The target was a nucleotidyltransferase domain-containing protein from the FCB group.

Target sequence: MEHQEIWLNEEKFGLSKKEILKINSVFEKFPQVQKVVIFGSRVKGNYKKYSDIDLTLIGENISQKTLYNIQLSLDDLYLPYVFDINIKEKITNSEFVDHIERVGLVFYQNNQ

Starting nanobody, numbered sequentially along the chain: QVQLVETGGGLVQPGGSLRLSCTASGFTIGSYHMNWVRQAPGKGLEWLSGIYRKHSTTYYVDSVKGRFTISRDNAKNTLYLQMNSLQPDDTAVYFCARHGPGGEGGIGRFAYWGQGTQVTVSS

Predicted complex (target, then binder):
């Protein structure tokens, strides 16, 4: 991927800056998550107002328990979106991985 | 009044199967994230499986993945755990649990759970 940057401008993903900060505050609580990549309609520009937010998590040793806790924490933000989240290292379909790498944009990066 | 009642436990031989049921009252089971947890003798609670409220996406701890299946029937307001290939170390009291909204249940905490059902796996 040639360009993957954290984009905090609310227009880019159809999300407000406030919403993006709330979402990223969840990821900050999980040090196993080193990077989050957004893909799908919100990157392609063909999303509806409340379209799903498609995310892939990148990091080491992200367990199903961790993924579930992330999902629950995002739901507890009470935002009007459904988060569709996977773990990149556990995706078995190579075409899907290639797609995410080709079109995905960085949503969150752990800069510690 | 939120209530969860687990049934279906019992004594089973190694390699056997059981299906646990959890009937909910006082709330609509499909509106909440639901979980199965267990407590083996002398041990703490172990989270086993969860089902996400909207898309019915399921999650499992590695030790039960492939052997256990969580499901729900919203019309019957019931959560299920199908347990296959049971082994002696699966012996425990099994609870269903509702994840609380926001800070009430918190991350990793359950606001409501039932009384549990005993599963014993022995030859």
């Amino acid at each position: 991927m040639e360009h993957q940057e954290i984009w905090l401008n609310e227009e880019k993903f159809g999300l407000s800056k406030k919403e993006i900060l709330k979402i990223n505050s969840v990821f900050e609580k999980f040090p196993q998550v080193q990077k989050v990549v957004i893909f799908g309609s919100r990157v392609k520009g063909n999303y509806k107002k409340y379209s799903d937010i498609d995310l892939t998590l990148i990091g080491e040793n992200i367990s199903q328990k961790t993924l579930y806790n992330i999902q629950l924490s995002l739901d507890d933000l009470y935002l009007p979106y459904v988060f569709d989240i996977n773990i990149k290292e556990k995706i078995t379909n190579s075409e899907f991985v290639d797609h995410i790498e080709r079109v995905g944009l960085v949503f969150y990066q752990n800069n510690q | 009044q939120v209530q969860l009642v687990e049934t279906g436990g019992g004594l089973v031989q190694p390699g056997g199967s059981l299906r646990l049921s959890c009937t909910a009252s006082g709330f609509t089971i499909g509106s909440y994230h639901m979980n199965w947890v267990r407590q083996a003798p002398g041990k703490g609670l172990e989270w086993l499986s969860g089902i996400y409220r909207k898309h019915s996406t399921t999650y499992y701890v590695d030790s039960v993945k492939g052997r256990f299946t969580i499901s729900r029937d919203n019309a019957k307001n019931t959560l299920y755990l199908q347990m296959n290939s049971l082994q002696p170390d699966d012996t425990a009291v099994y609870f269903c649990a509702r994840h609380g909204p926001g800070g009430e249940g918190g991350i990793g905490r359950f606001a409501y759970w039932g009384q549990g059902t005993q599963v014993t796996v022995s030859s």

Every structure and change in binding described here was predicted by computation, and none was measured.

The first mutant combined Asn35Leu in CDR1 with His99Gly in CDR3 and came out behind in the prediction. In the parent sequence, Asn35 hydrogen-bonded to the target's Tyr68 and lay against it, while His99 rested on target Leu72 and hydrogen-bonded to Asp76. The mutant could not be placed reliably on the target. Neither replacement can make a side-chain hydrogen bond, so either could have been responsible.

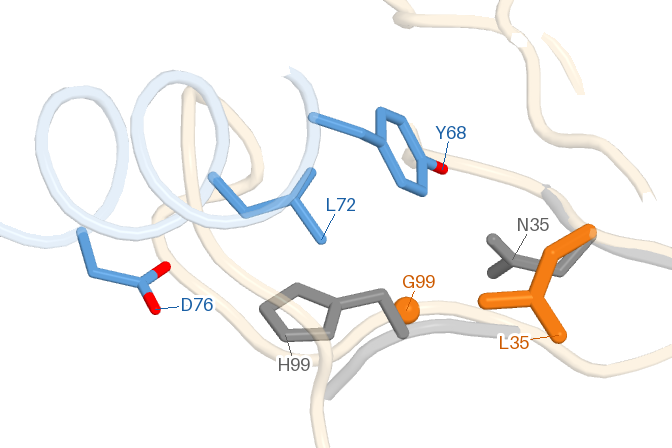
Asn35Leu and His99Gly are overlaid on the parent pose near target Tyr68, Leu72 and Asp76, with old side chains gray, new ones orange and target residues blue. In every panel, a dashed line is a polar contact in that particular model; only those that persist from model to model count as bonds in the text.

Gly50Arg in CDR2, together with Gly102Leu in CDR3, was expected to reduce affinity. Gly50 had only grazed target Tyr68, and the backbone of Gly102 had hydrogen-bonded to target Tyr78. No dependable binding mode emerged. Replacing glycine adds bulk and restricts the backbone, which may have been a problem at either site.

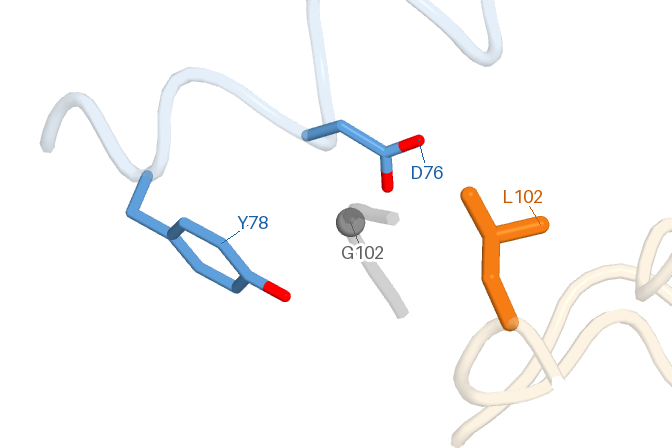
Gly102Leu is overlaid on the parent pose beside target Asp76 and Tyr78.

Ile107Val in CDR3 was predicted to be tolerated, with about the same result as the parent sequence, and was not kept. Ile107 had made only glancing contact with target Asn69, so there may have been little to lose by removing one carbon. The valine's own contacts were uncertain.

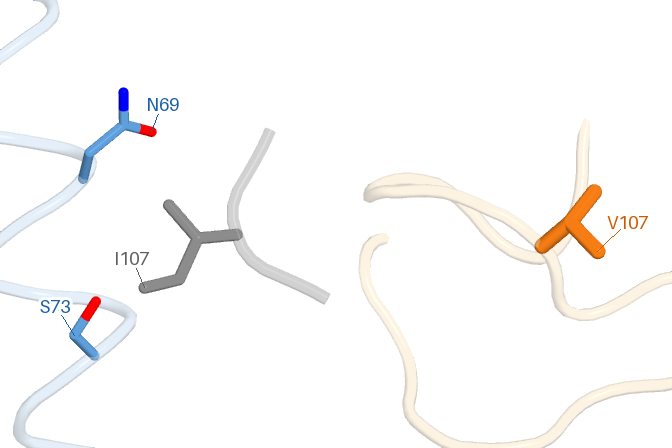
Ile107Val is superimposed on the parent pose near target Asn69 and Ser73.

Pairing Gly50Phe in CDR2 with Pro101His in CDR3 was predicted to be damaging. Gly50 had sat just within reach of target Tyr68, and Pro101 had brushed target Asp76 and Tyr78. Such light contacts did not explain the setback, and the mutant's placement was unclear. Crowding by phenylalanine or loss of proline's rigidity could have contributed.

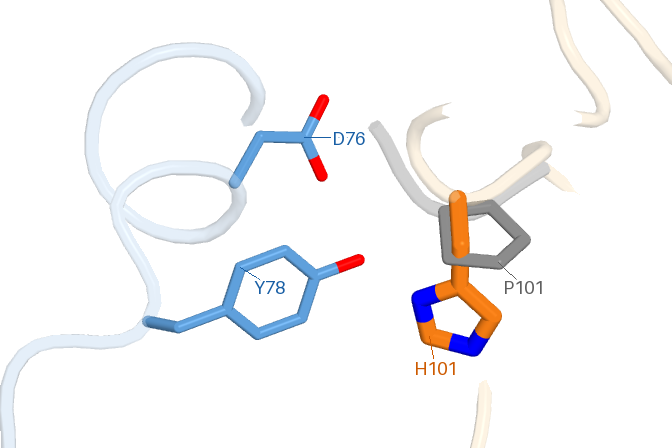
Pro101His is laid onto the parent pose with target Asp76 and Tyr78.

Tyr59His, a single mutation in CDR2, came out behind in the prediction. Tyr59 had nestled against the target's helical residues Leu67 and Tyr68. Although the new complex was not modelled with confidence, histidine's smaller, more polar ring probably covered this hydrophobic patch less well.

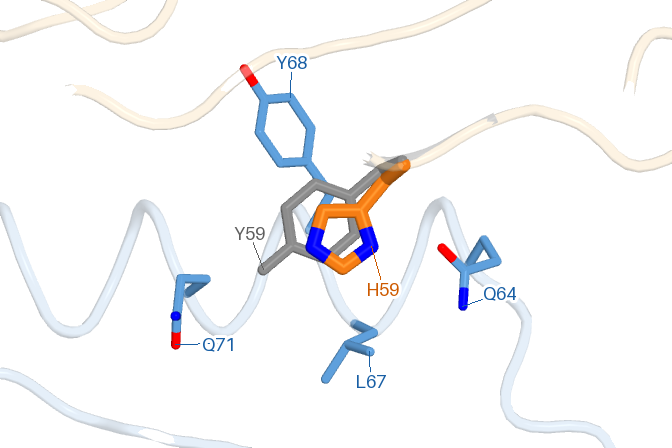
Tyr59His is overlaid on the parent pose among target Gln64, Leu67, Tyr68 and Gln71.

Met34Thr in CDR1 left predicted binding essentially unchanged, and the parent sequence stayed as it was. Met34 had hydrogen-bonded to target Tyr68 through its backbone. Threonine offers the same backbone atoms, which may explain the tolerance, though the model was too uncertain to show whether the bond survived.

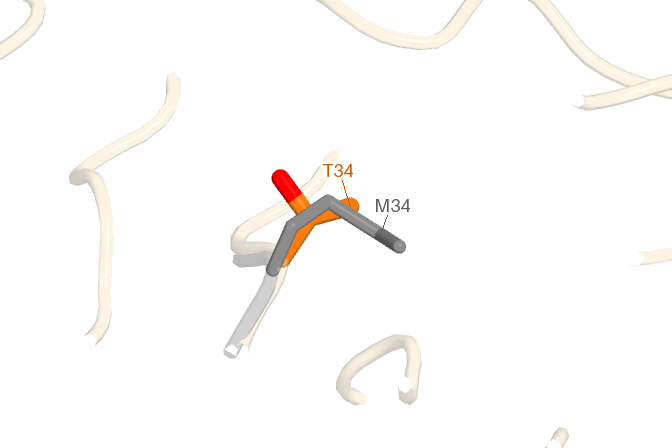
Met34Thr is shown with no target residue close enough to be drawn.

The combination of Tyr52Gln in CDR2 and Gly102Arg in CDR3 was expected to reduce affinity. The binder's Tyr52 had leaned on target Gln71, and Gly102 had supplied the backbone bond to target Tyr78. No clear arrangement was found for the mutant. Gly102 had now been replaced in two unfavorable pairs, but neither isolated its effect.

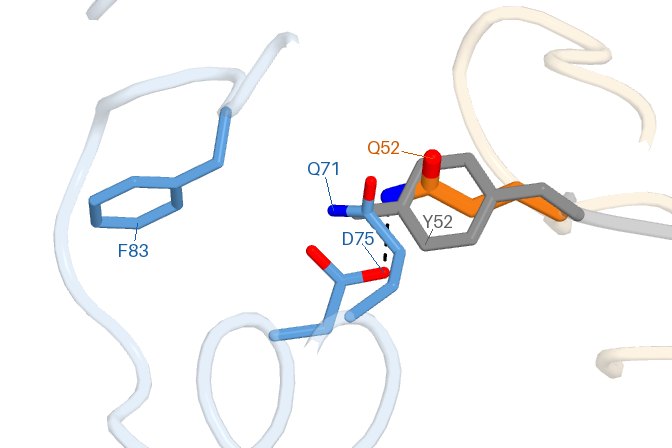
Tyr52Gln appears with target Gln71, Asp75 and Phe83.

Tyr59Ile in CDR2 was predicted to be damaging. Isoleucine is hydrophobic, but its short, branched shape differs from the flat ring that had covered target Leu67 and Tyr68. Its contacts could not be established, yet the result suggested that hydrophobicity alone was not enough here.

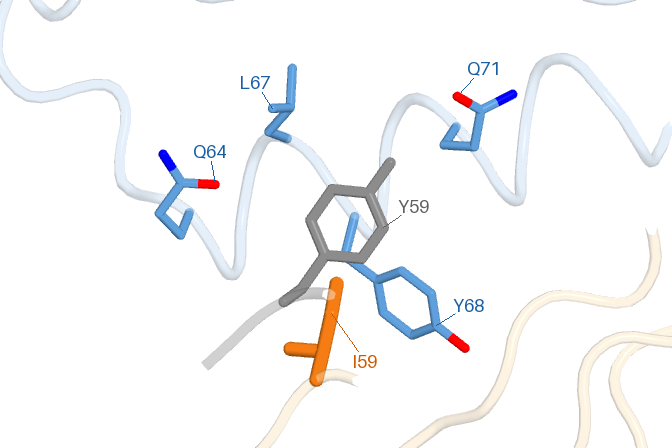
Tyr59Ile is shown beside target Gln64, Leu67, Tyr68 and Gln71.

With Tyr59Phe in CDR2 and Gly108Lys in CDR3, the next mutant fell behind in the prediction. Phenylalanine preserved the ring that had met target Leu67 and Tyr68 and removed only the hydroxyl, while Gly108 had made no consistent target contact. The modelled complex was unreliable, and the cost could have come from the missing hydroxyl, from lysine disturbing CDR3, or from both.

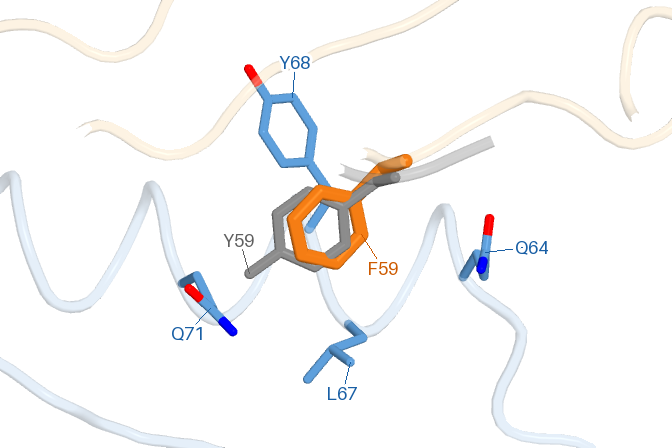
Tyr59Phe is drawn with target Gln64, Leu67, Tyr68 and Gln71.

His55Arg in CDR2, together with His99Arg in CDR3, was expected to enhance affinity greatly, and this mutant became the parent sequence. Arg55 kept the histidine's contact with target Val82 and added a salt bridge to target Asp52. Arg99 still lay against target Leu72, but formed a salt bridge with Asp76 where histidine had made a hydrogen bond. Elsewhere in the binder, Tyr52 gained packing against target Asp75 and Lys54 formed a salt bridge to it, while Asn35 lost its packing against target Tyr68.

Arginine probably suited both sites because its long side chain can lie along a hydrophobic neighbor while carrying a positive charge to an aspartate. Histidine is shorter and mostly uncharged at neutral pH. The share of the gain due to each mutation remained unknown.

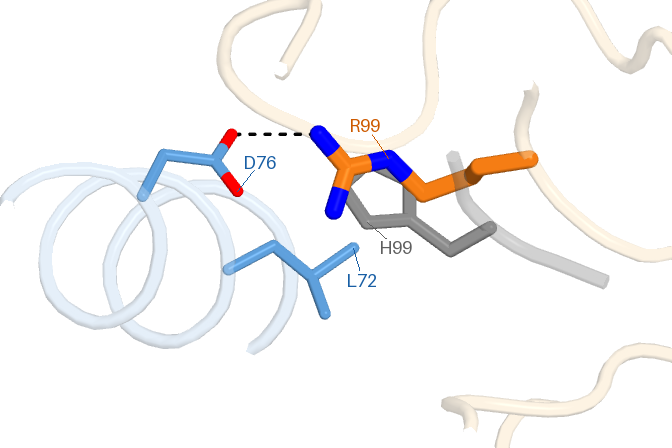
His99Arg is shown with target Leu72 and Asp76.

Arg55Tyr in CDR2 plus Gly105Leu in CDR3 came out far behind the new parent sequence in the prediction. Arg55 had engaged target Asp52 and Val82, and an uncharged tyrosine could not reproduce the salt bridge. Gly105 had skimmed target Ser73 and Asp76, a polar spot that may have suited leucine poorly. There was no trustworthy model of the complex to check either idea against.

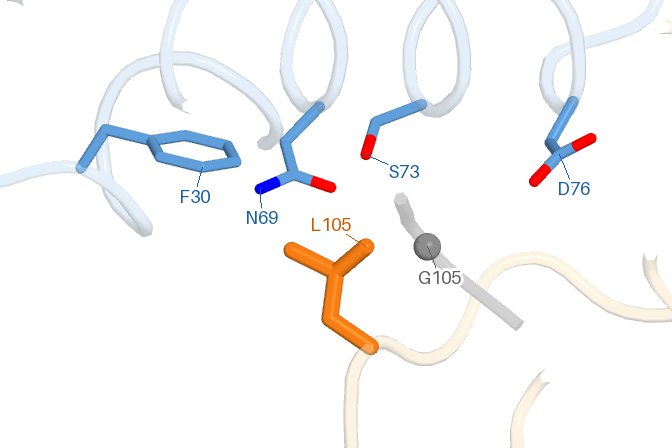
Gly105Leu is overlaid on the parent pose near target Phe30, Asn69, Ser73 and Asp76.

On its own, Tyr52Leu in CDR2 was predicted to be advantageous and was carried forward. The tyrosine had touched target Gln71, Leu72 and Asp75, whereas leucine settled against Tyr68 and Gln71. The binder's Asn35 also regained its packing against target Tyr68, and Tyr59 gained packing against target Gln71. A more compact hydrophobic side chain may have let these neighbors fit the helix more closely.

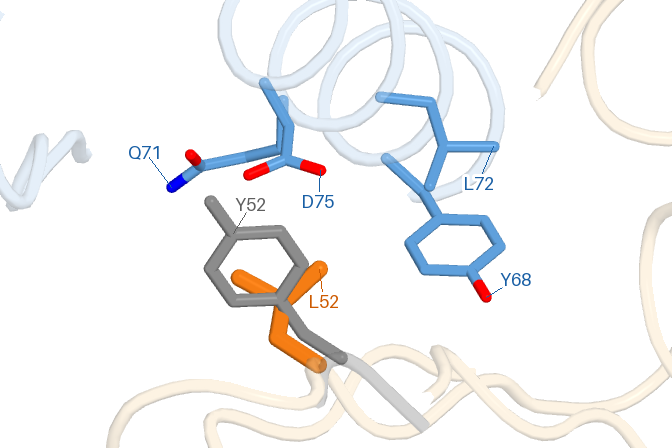
Tyr52Leu appears among target Tyr68, Gln71, Leu72 and Asp75.

The adjacent CDR2 mutations Lys54Arg and Arg55Gly were expected to reduce affinity. In this parent sequence, Lys54 only brushed target Tyr81 and Val82, while Arg55 paired with target Asp52 and rested on Val82. Neither new residue held a consistent target contact. The backbone of binder Gly105 gained a hydrogen bond to target Asp76, but the loss of Arg55's interactions plausibly outweighed it.

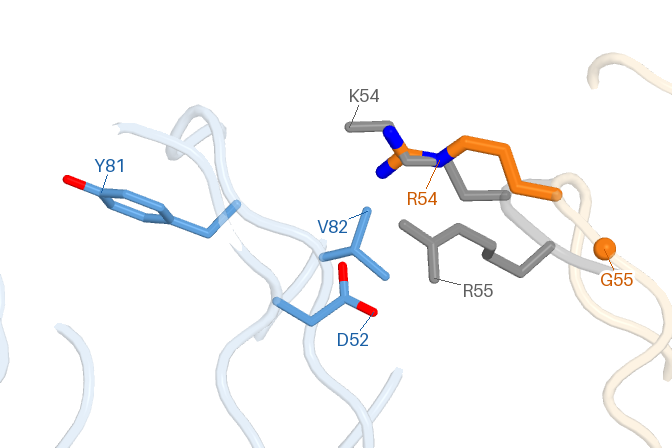
Lys54Arg and Arg55Gly are shown near target Asp52, Tyr81 and Val82.

Leu52Thr and Tyr59Ser, both in CDR2, were predicted to be severely damaging together. Between them, Leu52 and Tyr59 had covered target Leu67, Tyr68 and Gln71, with Tyr59 also hydrogen-bonding to Gln71. The mutant had no well-defined position on the target. Two small polar side chains probably left too little surface to pack against this stretch of helix.

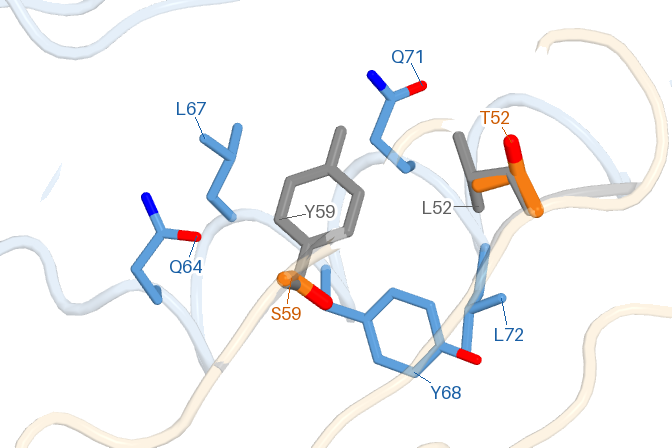
Tyr59Ser and Leu52Thr are laid onto the parent pose with target Gln64, Leu67, Tyr68, Gln71 and Leu72.

A mutant carrying Asn35Tyr in CDR1 and Gly103His in CDR3 came out far behind in the prediction. Tyr35 still lay against target Tyr68 but lacked asparagine's hydrogen bond to it. His103, like the glycine before it, hardly reached target Asp76. The binder's framework Trp47 picked up contact with target Gln64, while Tyr59 lost its packing against target Gln71. The missing bond and extra bulk at position 35 offered a likely explanation, although an effect of His103 could not be excluded.

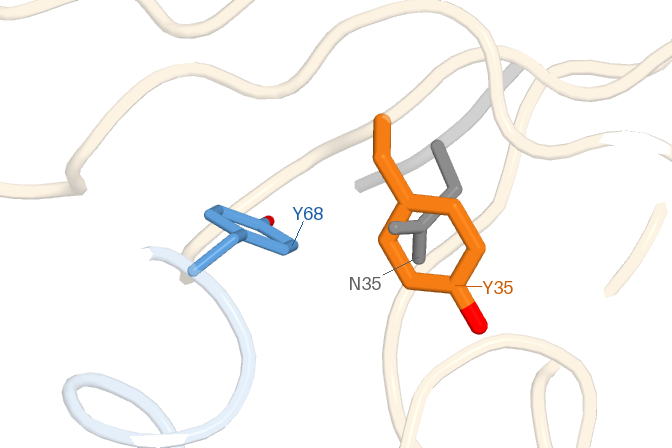
Asn35Tyr is drawn beside target Tyr68.

Combining Tyr59Trp in CDR2 with Gly102Lys in CDR3 was expected to reduce affinity sharply. Tyr59 had both packed against the target helix and hydrogen-bonded to its Gln71, whereas Gly102 by now only grazed target Asp76 and Tyr78. The new contacts were unresolved. Tryptophan is larger and lacks tyrosine's hydroxyl, so it may have fitted poorly, but lysine could also have reshaped CDR3.

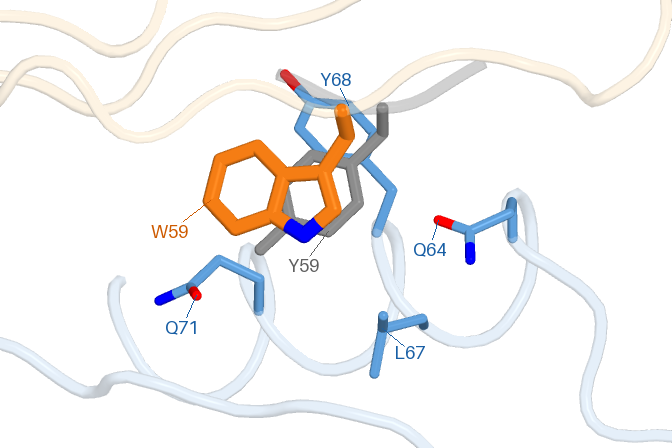
Tyr59Trp appears with target Gln64, Leu67, Tyr68 and Gln71.

His33Ser in CDR1 with Lys54Arg in CDR2 came out ahead in the prediction, and both mutations entered the parent sequence. His33 had lain against target Leu72 and Asp75 and hydrogen-bonded to the latter, while serine made only faint contact with Tyr68 and Leu72. Where Lys54 had merely brushed the target, Arg54 formed a salt bridge with Asp75 and hydrogen bonds to the backbone of target Leu79 and Tyr81.

Elsewhere, binder Met34 gained a backbone hydrogen bond to target Tyr68, and Arg53 gained packing against target Asp75. Binder Ile107 traded contacts with target Lys65 and Tyr68 for one with Lys29, and Tyr59 lost its packing against target Gln71. Arg54 had found no stable partner when paired with Arg55Gly, so its role seemed to depend on context. Serine may have freed space around Asp75, or Arg55 may have held the loop in place.

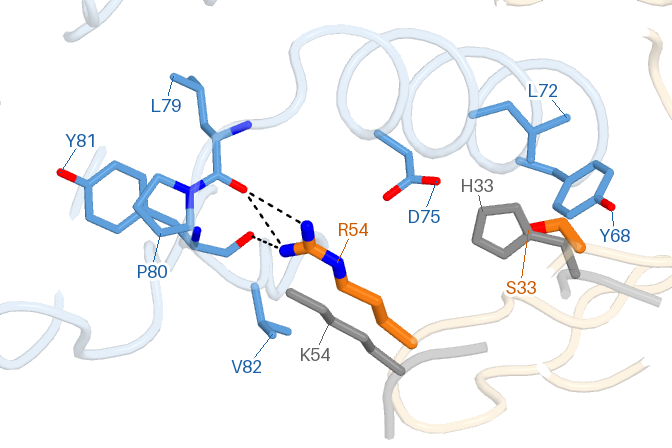
Lys54Arg and His33Ser are shown with target Tyr68, Leu72, Asp75, Leu79, Pro80, Tyr81 and Val82.

Gly50Phe in CDR2 plus Arg99Leu in CDR3 was predicted to be highly damaging. Leucine might have preserved Arg99's contact with target Leu72, but could not form its salt bridge to Asp76. Phenylalanine added a large ring where Gly50 had sat close to target Tyr68. The mutant could not be positioned with confidence, and either change could have contributed.

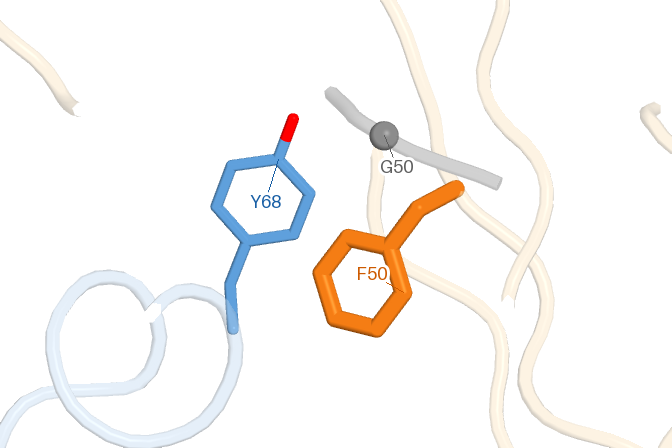
Gly50Phe is shown next to target Tyr68.

The best design overall carried His33Ser, Tyr52Leu, Lys54Arg, His55Arg and His99Arg. It came out far ahead of the starting nanobody in the prediction, with a confidently modelled interface.

Final sequence: QVQLVETGGGLVQPGGSLRLSCTASGFTIGSYSMNWVRQAPGKGLEWLSGILRRRSTTYYVDSVKGRFTISRDNAKNTLYLQMNSLQPDDTAVYFCARRGPGGEGGIGRFAYWGQGTQVTVSS

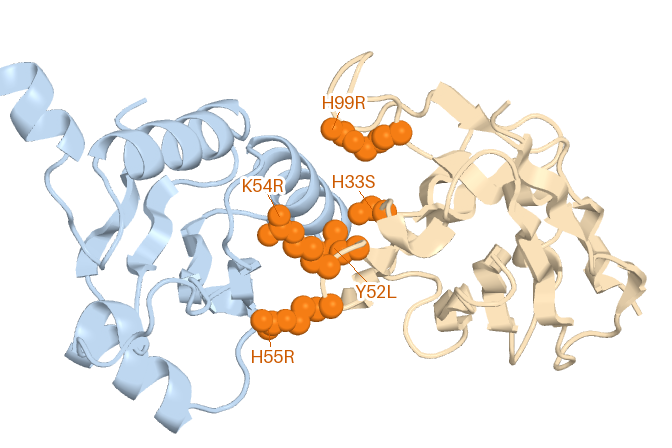
The whole final complex is shown with the target pale blue, the binder pale orange and the side chains that differ from the start as orange spheres.

Against this target, the predictions favored long, positively charged side chains aimed at its aspartates. The binder's Arg53 and Arg54 paired with target Asp75, Arg55 with target Asp52, and Arg99 with target Asp76. These arginines offered more than charge: Arg54 also bonded to the backbone of a target loop, while Arg55 and Arg99 lay against target Val82 and Leu72, respectively. Placement appeared to matter, since mutants that put arginine or lysine at binder positions 50, 102 or 108 all fell behind, though always alongside another mutation.

The predictions also favored a close fit around target Tyr68 and Gln71. On the binder, this meant a compact hydrophobic leucine at 52, a tyrosine at 59 for both packing and hydrogen bonding, and a small hydrogen-bonding asparagine at 35, supported by Trp47 and the backbone of residue 34. Ile107 added packing against target Lys29, Phe30 and Asn69.

The clearest change to avoid was replacing Tyr59, which lowered predicted binding even without a second mutation. Evidence from paired mutations also argued against removing Arg55 or Arg99, putting glutamine or threonine at 52, enlarging Asn35 or Gly50, and replacing the proline or the glycines tested in CDR3.